# Redesigning a three-helix face against a DUF2867 domain-containing protein

## The site and the starting design

The target is a DUF2867 domain-containing protein from Actinomycetes. The site poses a mixed chemical problem: a greasy strip along its helices lies beside a cluster of arginines and lysines. A binder must cover the strip with nonpolar side chains that fit, yet place negative or polar groups where the positive charges begin. The binder here is an 89-residue helical miniprotein.

Every structure described here was computed, and each effect on binding is a calculated interface score, not an experimental measurement.

Target sequence: MASPRARRVDVPETLLNSREFKDAHYMSAYELPARDARSVPPEEWGRATFEGAPAPLRGFLVLGWTQVLRLRLGPRSSGDHILGWHLSGPVSTQDESFDSLVLEGHSGSVATYNAVLAGGDSVVWATAVHFLRPAGNLLWRTAQPVHQLVVPALLKRAGRSLAPG

Starting binder sequence: DDDDEKLLKKLEKFFRLLLRFLRLFERFFREFMEDDDDDDPDDKLKEFRRKFFLQWMELFESAPESSENPELGRRARKAFKKLFDEDFR

Predicted starting complex, target first:
């Protein structure tokens, strides 16, 4: 059987009313099948996805985030950051079907949230982007194709590295 | 006219830099995907190129600066398309 692939899905309805996702100008979600995904903390899924990428790709992503999206990122790795994205705790809405973690990256033009949802049979990587100024739309549309190519590929790799069996 | 030419040169320099970053990105992504037996990176990168090109064409068409100086806008769009076609056919 081939390794599970991440597929684009609708953003889970429980997120649509969350502070992070409500009224976002762009939303997407990618779901990777993974048995007992909840046995791995969402922070570990987040680190495997972003920090598990090969070093050249990690560097390129950080350059894109800081130079194209103008995001004000923090330290590349710390207890409070994953590849510069600030960890802000679980999503604001309750849902017992998954454990969650939000990664935040913001600039004066965009507010960007990545939510990692670890459920019973899958992990979901959901993204919301809010345009704070008209320029935010331009910046995001430049980055969007890269985001849509890279996230599912990195999530698939993370699943292979974290799969208990 | 002279200001327009200077601006076009700056835009072409920016387009070349952007496309150079994309070539580098595609090389890193392809090497990343070589460890993945399930997916063909060439198919994914072809779709990425098409999507990236279309997103940029939409940006050129929606930019307010193109309304204020239509000839400069047309020249910038043509230059990007030419450079993109040369690098990413």
């Amino acid at each position: 059987m081939a390794s599970p692939r991440a597929r684009r899905v609708d953003v889970p309805e429980t997120l649509l009313n969350s502070r992070e996702f409500k009224d976002a100008h762009y939303m997407s979600a990618y779901e990777l099948p993974a048995r007992d995904a909840r046995s791995v903390p969402p922070e570990e899924w987040g680190r495997a996805t972003f920090e598990g990428a090969p070093a050249p790709l990690r560097g390129f992503l950080v350059l894109g985030w800081t130079q194209v999206l103008r995001l004000r990122l923090g330290p590349r790795s710390s207890g409070d950051h994953i590849l510069g994205w600030h960890l802000s705790g679980p999503v604001s809405t309750q849902d017992e079907s998954f454990d969650s973690l939000v990664l935040e990256g913001h600039s004066g033009s965009v507010a960007t949230y990545n939510a990692v949802l670890a459920g019973g049979d899958s992990v979901v990587w959901a993204t919301a982007v809010h345009f704070l100024r008209p320029a935010g739309n331009l910046l995001w549309r430049t980055a969007q194709p890269v985001h849509q190519l890279v996230v599912p590929a990195l999530l698939k790799r993370a699943g292979r590295s974290l799969a208990p069996g | 006219d002279d200001d327009d030419e200077k601006l076009l040169k700056k835009l072409e320099k920016f387009f070349r830099l952007l496309l150079r970053f994309l070539r580098l990105f595609e090389r890193f992504f392809r090497e990343f995907m070589e460890d993945d037996d399930d997916d063909d990176p060439d198919d994914k990168l072809k779709e990425f190129r098409r999507k990236f090109f279309l997103q940029w064409m939409e940006l050129f068409e929606s930019a307010p600066e193109s309304s204020e100086n239509p000839e400069l806008g047309r020249r910038a769009r043509k230059a990007f398309k030419k450079l993109f076609d040369e690098d990413f056919r």

In the starting model, binder helix 1 laid Phe21, Phe25, Phe28, Phe29 and Phe32 along the target's nonpolar strip, which includes Leu57, Phe60, Val146, Leu149, Val150 and Ala153. At the end of that helix and in the loop after it, Asp36, Asp38 and Asp39 faced target Lys156, with Arg5 and Arg160 nearby. Binder helix 2 added Phe48 and Phe52 against Pro145, Gln55 and Glu58 near Arg141, and Leu59 against Leu138.

## Phe28→Trp and Phe32→Arg

Both substitutions fell in helix 1. Phe28 touched target Pro56, while Phe32 sat among Pro54, Leu57, Ala153, Leu154 and Arg157. The variant was predicted to bind far more weakly, and the parent was kept. The model gave no reliable contacts for either new side chain. A likely factor is charge: Arg32 would put a positive group among nonpolar residues and close to the target's own Arg157.

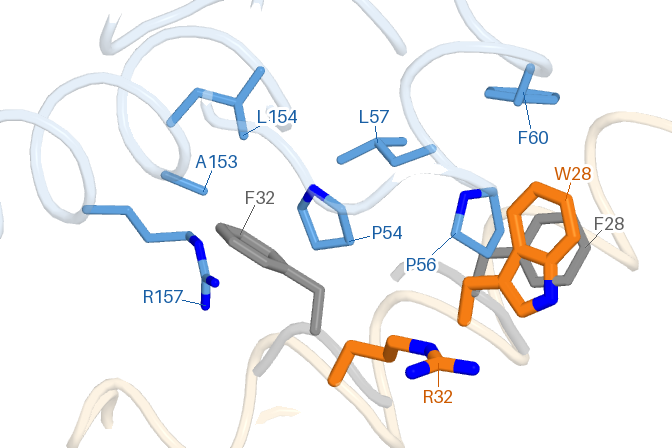
Phe28→Trp and Phe32→Arg near target Pro56, Leu57, Ala153 and Arg157, with the old side chains in gray, the new ones in orange and the target's residues in blue. Dashes in these pictures mark polar contacts in a single prediction; the description keeps to bonds found in a majority of the models.

## Phe25→Met and Phe28→Val

Phe25, at the middle of helix 1, covered target Leu57, Phe60, Val146, Leu149 and Val150; Phe28 again touched Pro56. Computed binding was essentially unchanged, so the parent stayed. Met25 kept only Phe60 and Leu149, whereas Val28 held Pro56 and added Leu57. Phe21 also gained Leu63, and Gln55 lost Arg141. These gains and losses may have offset one another, since the strip remained covered by nonpolar groups.

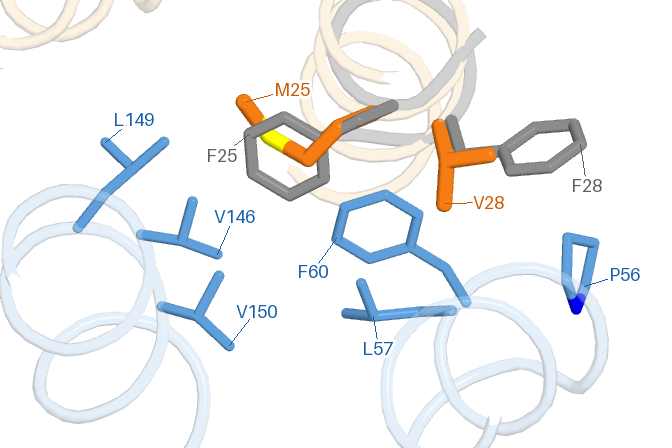
Phe25→Met and Phe28→Val beside target Pro56, Leu57, Phe60 and Leu149.

## Phe29→Leu and Phe32→Trp

Phe29 rested against target Leu149 and Ala153, one helical turn before Phe32 and its pocket of Pro54, Leu57, Ala153, Leu154 and Arg157. This variant scored below the parent, which was retained. No dependable contacts were modelled for Leu29 or Trp32. One position had shrunk and its neighbor had grown, so a poorer fit in size is plausible, but the two effects cannot be separated.

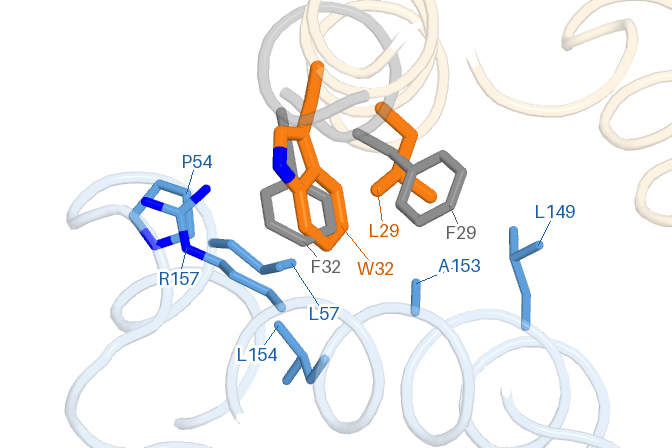
Phe29→Leu and Phe32→Trp near target Leu57, Leu149, Ala153 and Arg157.

## Phe25→Tyr and Glu58→Asp

Phe25 occupied its nonpolar setting of target Leu57, Phe60, Val146, Leu149 and Val150, and Glu58 in helix 2 formed a salt bridge with Arg141. The pair was predicted to diminish binding greatly, leaving the parent in place. Neither new residue was positioned with confidence. Tyrosine's hydroxyl probably suited this greasy environment poorly, though the shorter acid at position 58 may have contributed.

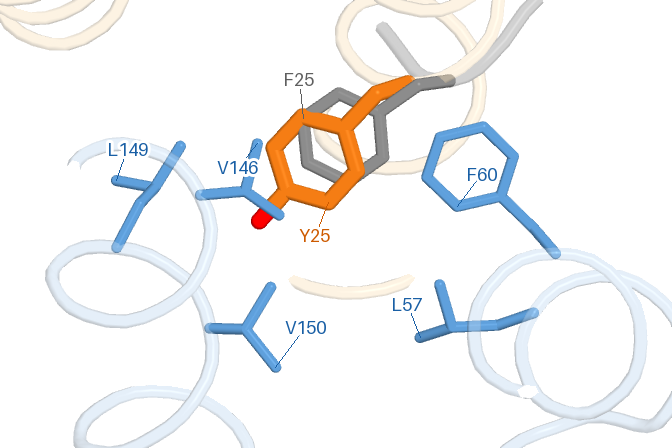
Phe25→Tyr against target Leu57, Phe60, Val146, Leu149 and Val150.

## Phe25→Tyr and Glu58→Ser

The same tyrosine was then paired with serine at position 58, again replacing the five-residue nonpolar contact of Phe25 and the Glu58 salt bridge to target Arg141. Computed binding went down by a large margin, and the parent did not change. Contacts were again unresolved. Serine has no charge to offer Arg141, so either substitution, or both, could account for the loss.

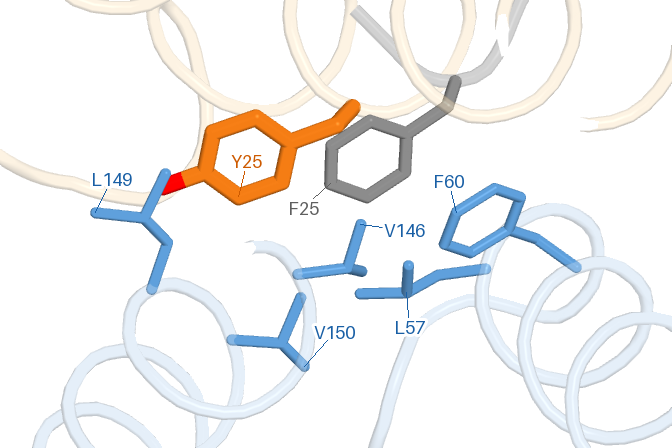
Phe25→Tyr at target Leu57, Phe60, Val146, Leu149 and Val150, from the variant that also carried Ser58.

## Phe28→Ile and Gln55→Asn

Phe28 touched only target Pro56, and Gln55 in helix 2 lay against Arg141 and Pro145. The variant scored far above the parent and replaced it. Ile28 reached Pro56, Leu57 and Phe60, while the Asn55 side chain hydrogen-bonded to the backbone of Arg141. Phe21 gained Leu63. A compact, branched nonpolar side chain may suit the space at position 28 better than a flat ring, but the contribution of Asn55 was not isolated.

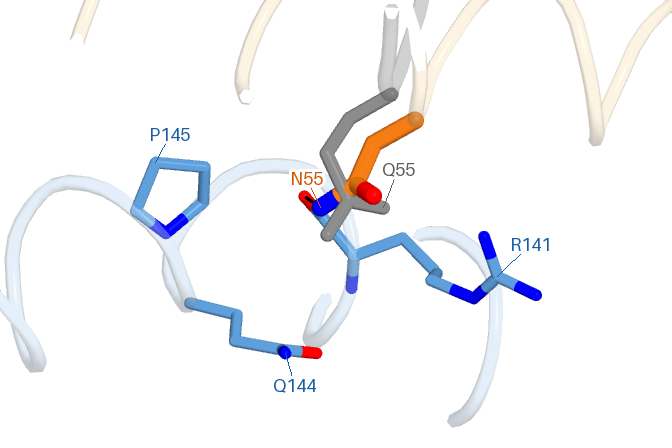
Gln55→Asn near target Arg141, Gln144 and Pro145.

## Phe29→Met and Phe32→Tyr

In the new parent, Phe29 still lay on target Leu149 and Ala153, and Phe32 on Pro54, Leu57, Ala153, Leu154 and Arg157. The variant was predicted to bind much more weakly and was not carried forward. Met29 exchanged Ala153 for Leu57. Tyr32 made a hydrogen bond to the backbone of Ala153 but lost Leu57 and Leu154, and Phe21 lost Leu63. The added polar contact apparently did not repay the lost nonpolar ones.

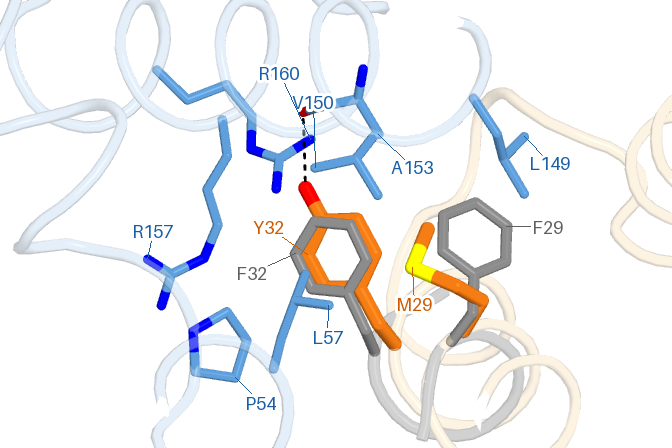
Phe29→Met and Phe32→Tyr near target Pro54, Leu57, Leu149 and Ala153.

## Asp38→Glu and Glu68→Asp

Asp38, in the loop after helix 1, touched target Ala2, hydrogen-bonded to the backbone of Ser3, formed a salt bridge with Lys156, and used its own backbone to hydrogen-bond with Arg5. Glu68 in helix 3 had no steady contact. Predicted binding barely moved, and the parent stood. Glu38 kept only Ala2. That such losses cost so little suggests that these loop contacts contributed little to the score.

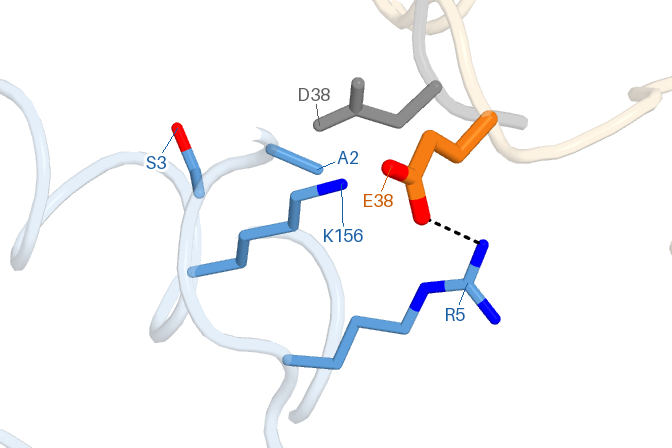
Asp38→Glu near target Ala2, Ser3, Arg5 and Lys156.

## Phe32→Leu, Asp39→Phe and Asn55→Gln

Phe32 filled its pocket on the target, Asp39 formed salt bridges with Arg5 and Lys156, and Asn55 held the backbone of Arg141. Together, the three substitutions were predicted to diminish binding severely, so the parent remained. Leu32 kept Pro54 and Leu57 but lost Ala153, Leu154 and Arg157. Phe39 met Ala153 in place of its charged partners, and Gln55 made only marginal contacts. Lost nonpolar coverage, lost charge pairing and the lost hydrogen bond are all possible causes.

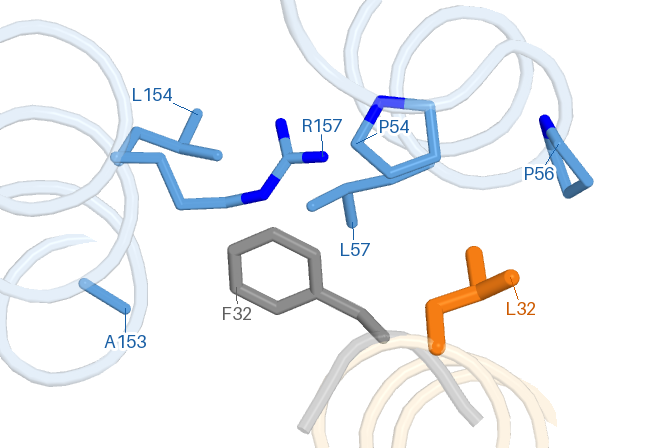
Phe32→Leu beside target Pro54, Leu57, Ala153, Leu154 and Arg157.

## Phe25→Tyr and Asp39→Asn

In this parent Phe25 covered target Phe60, Val146, Leu149 and Val150, and Asp39 bridged Arg5 and Lys156. The variant scored far below the parent, which was unaltered. No trustworthy contacts emerged for either residue. The hydroxyl of Tyr25 again offers a plausible explanation, but Asn39 had also given up a negative charge facing two positive residues.

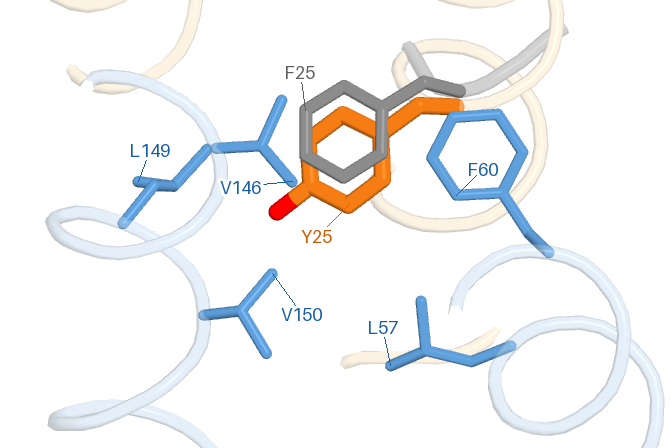
Phe25→Tyr among target Phe60, Val146, Leu149 and Val150.

## Asp36→Glu and Leu59→Trp

Asp36, near the end of helix 1, formed a salt bridge with target Lys156; Leu59, in helix 2, lay on Leu138 and Arg141. Computed binding went up, and this variant became the parent. Glu36 paired with Arg157 and Arg160 instead, while Trp59 kept both of leucine's partners. Phe21 gained Val68, Phe29 gained Val150, and Glu58 packed against Arg141. The longer acid may reach the arginines better, although the share due to Trp59 is unknown.

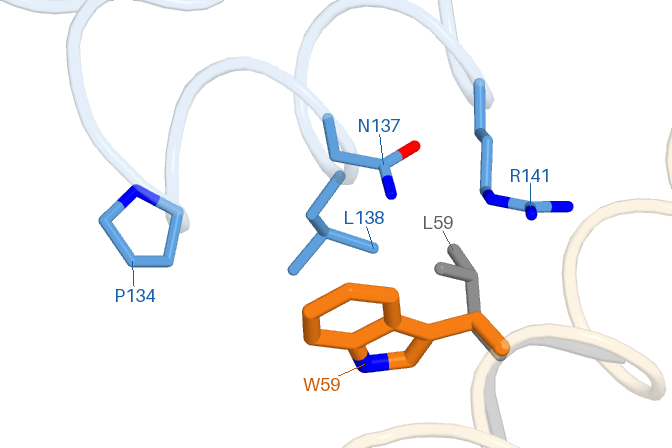
Leu59→Trp near target Pro134, Asn137, Leu138 and Arg141.

## Phe29→Trp and Asp38→Glu

Phe29 now contacted target Leu149, Val150 and Ala153, while Asp38 had no steady partner. The variant was predicted to bind far more weakly, and the parent was kept. Trp29 retained all three contacts and Glu38 gained a salt bridge with Arg5, so the local contacts do not explain the fall. Elsewhere, Phe21 lost Val68 and Glu36 lost Arg157; the bulk of tryptophan may have disturbed the surrounding fit.

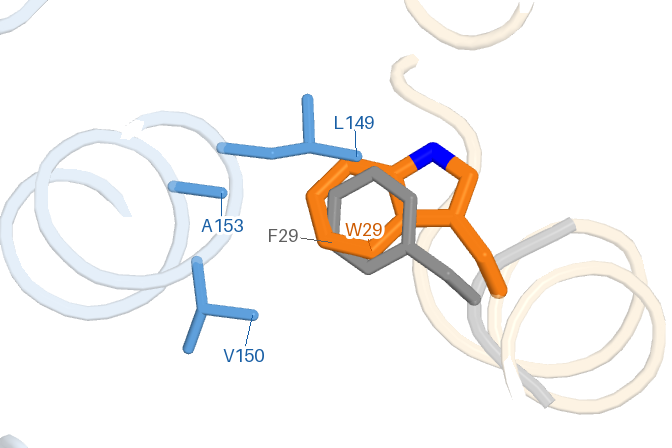
Phe29→Trp against target Leu149, Val150 and Ala153.

## Glu36→Trp and Phe48→Asp

Glu36 paired with target Arg157 and Arg160, and Phe48 in helix 2 covered Pro145, Val146 and Leu149. Predicted binding dropped sharply, and the parent was retained. Neither replacement had a dependable placement. The pair removed a negative charge facing arginines and introduced one beside nonpolar residues, a likely mismatch at both positions.

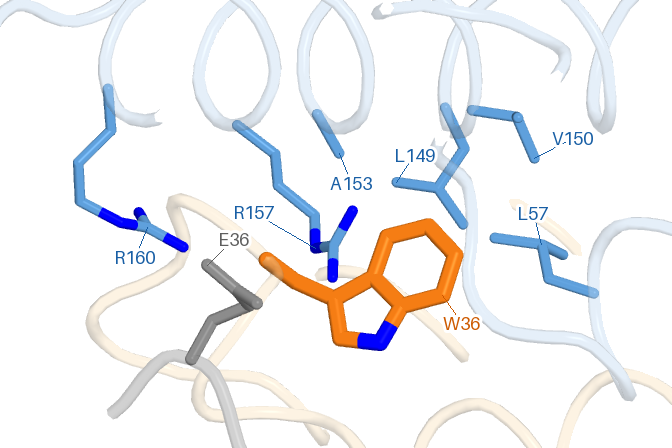
Glu36→Trp, laid onto the earlier design's pose, near target Leu149, Ala153, Arg157 and Arg160.

## Phe48→Met, Leu54→Asn and Glu86→Arg

Phe48 lay on target Pro145, Val146 and Leu149; Leu54 in helix 2 and Glu86 in helix 4 had no steady contacts. The variant was predicted to bind more tightly and became the parent. Met48 kept all three partners, consistent with a need for nonpolar character there. Asn55 gained packing and a hydrogen bond from its own backbone to Arg141, while Glu58 lost its packing there. The source of the gain remains unresolved among the three substitutions.

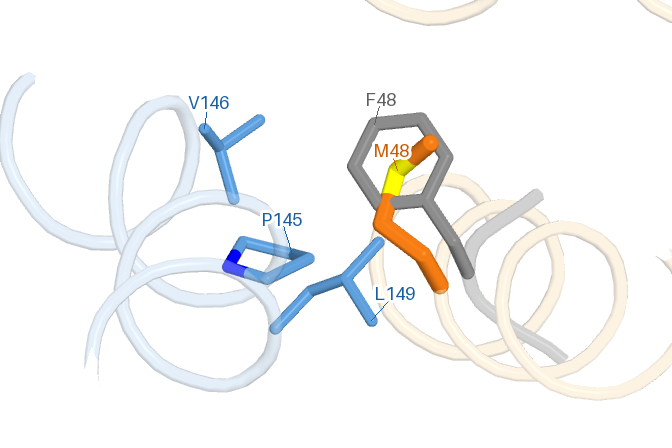
Phe48→Met near target Pro145, Val146 and Leu149.

## Lys51→Asn, Glu65→Arg and Ser66→His

Lys51, in helix 2, touched target Pro145 and hydrogen-bonded to Gln148; Glu65 and Ser66 in helix 3 made no steady contact. The computed score was practically level with the parent's, and the parent was kept. Asn51 retained Pro145 but lost Gln148, while Asn55 gained a hydrogen bond to Gln144. That exchange may explain the balance.

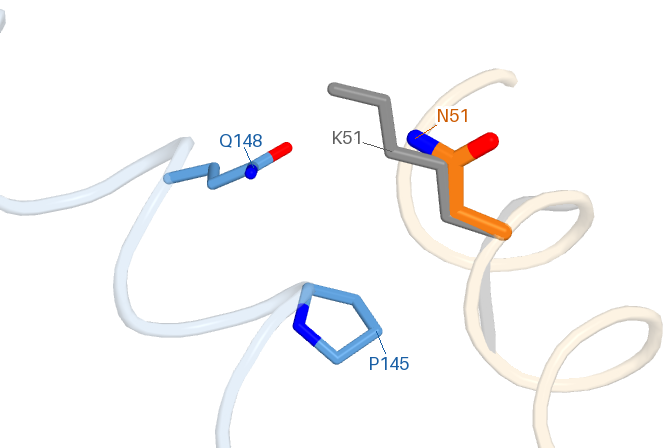
Lys51→Asn beside target Pro145 and Gln148.

## The final design

The best design overall was the variant carrying Met48, Asn54 and Arg86, together with the earlier Ile28, Asn55, Glu36 and Trp59. It was predicted to bind far more tightly than the starting design.

Final binder sequence: DDDDEKLLKKLEKFFRLLLRFLRLFERIFREFMEDEDDDDPDDKLKEMRRKFFNNWMEWFESAPESSENPELGRRARKAFKKLFDRDFR

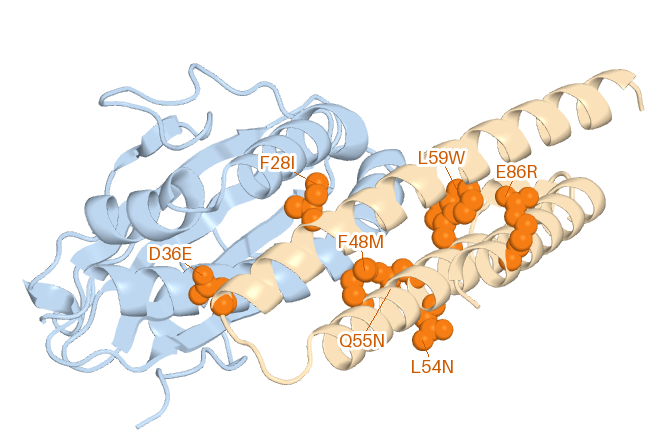
The whole final complex, with the target in pale blue, the binder in pale orange and the side chains that differ from the start as orange spheres.

## What this target wants from a binder

The predictions favor a continuous nonpolar face on helix 1. Phe21, Phe25, Phe29 and Phe32 carry it, covering target residues from Val68 and Phe60 to Leu149, Ala153 and Leu154. At position 25, tyrosine accompanied a large loss three times, each with a different partner, whereas methionine, paired with Val28, was tolerated. No replacement tried at 29 or 32 helped, but each arrived in a combination, so keeping phenylalanine there is the cautious choice. Position 28 appears to favor a compact branched side chain, with isoleucine the best supported.

On helix 2, position 48 needs a nonpolar group against Pro145, Val146 and Leu149; methionine served, and aspartate is best avoided. Asn55 suits the backbone of Arg141, Glu58 offers that arginine a negative charge, and Trp59 covers Leu138 and Arg141.

At the basic edge, the predictions favor glutamate at position 36, facing Arg157 and Arg160. Contacts from the loop at position 38 seem less important. The chief things to avoid are polar or charged groups within the greasy strip and the loss of negative charge beside the arginines.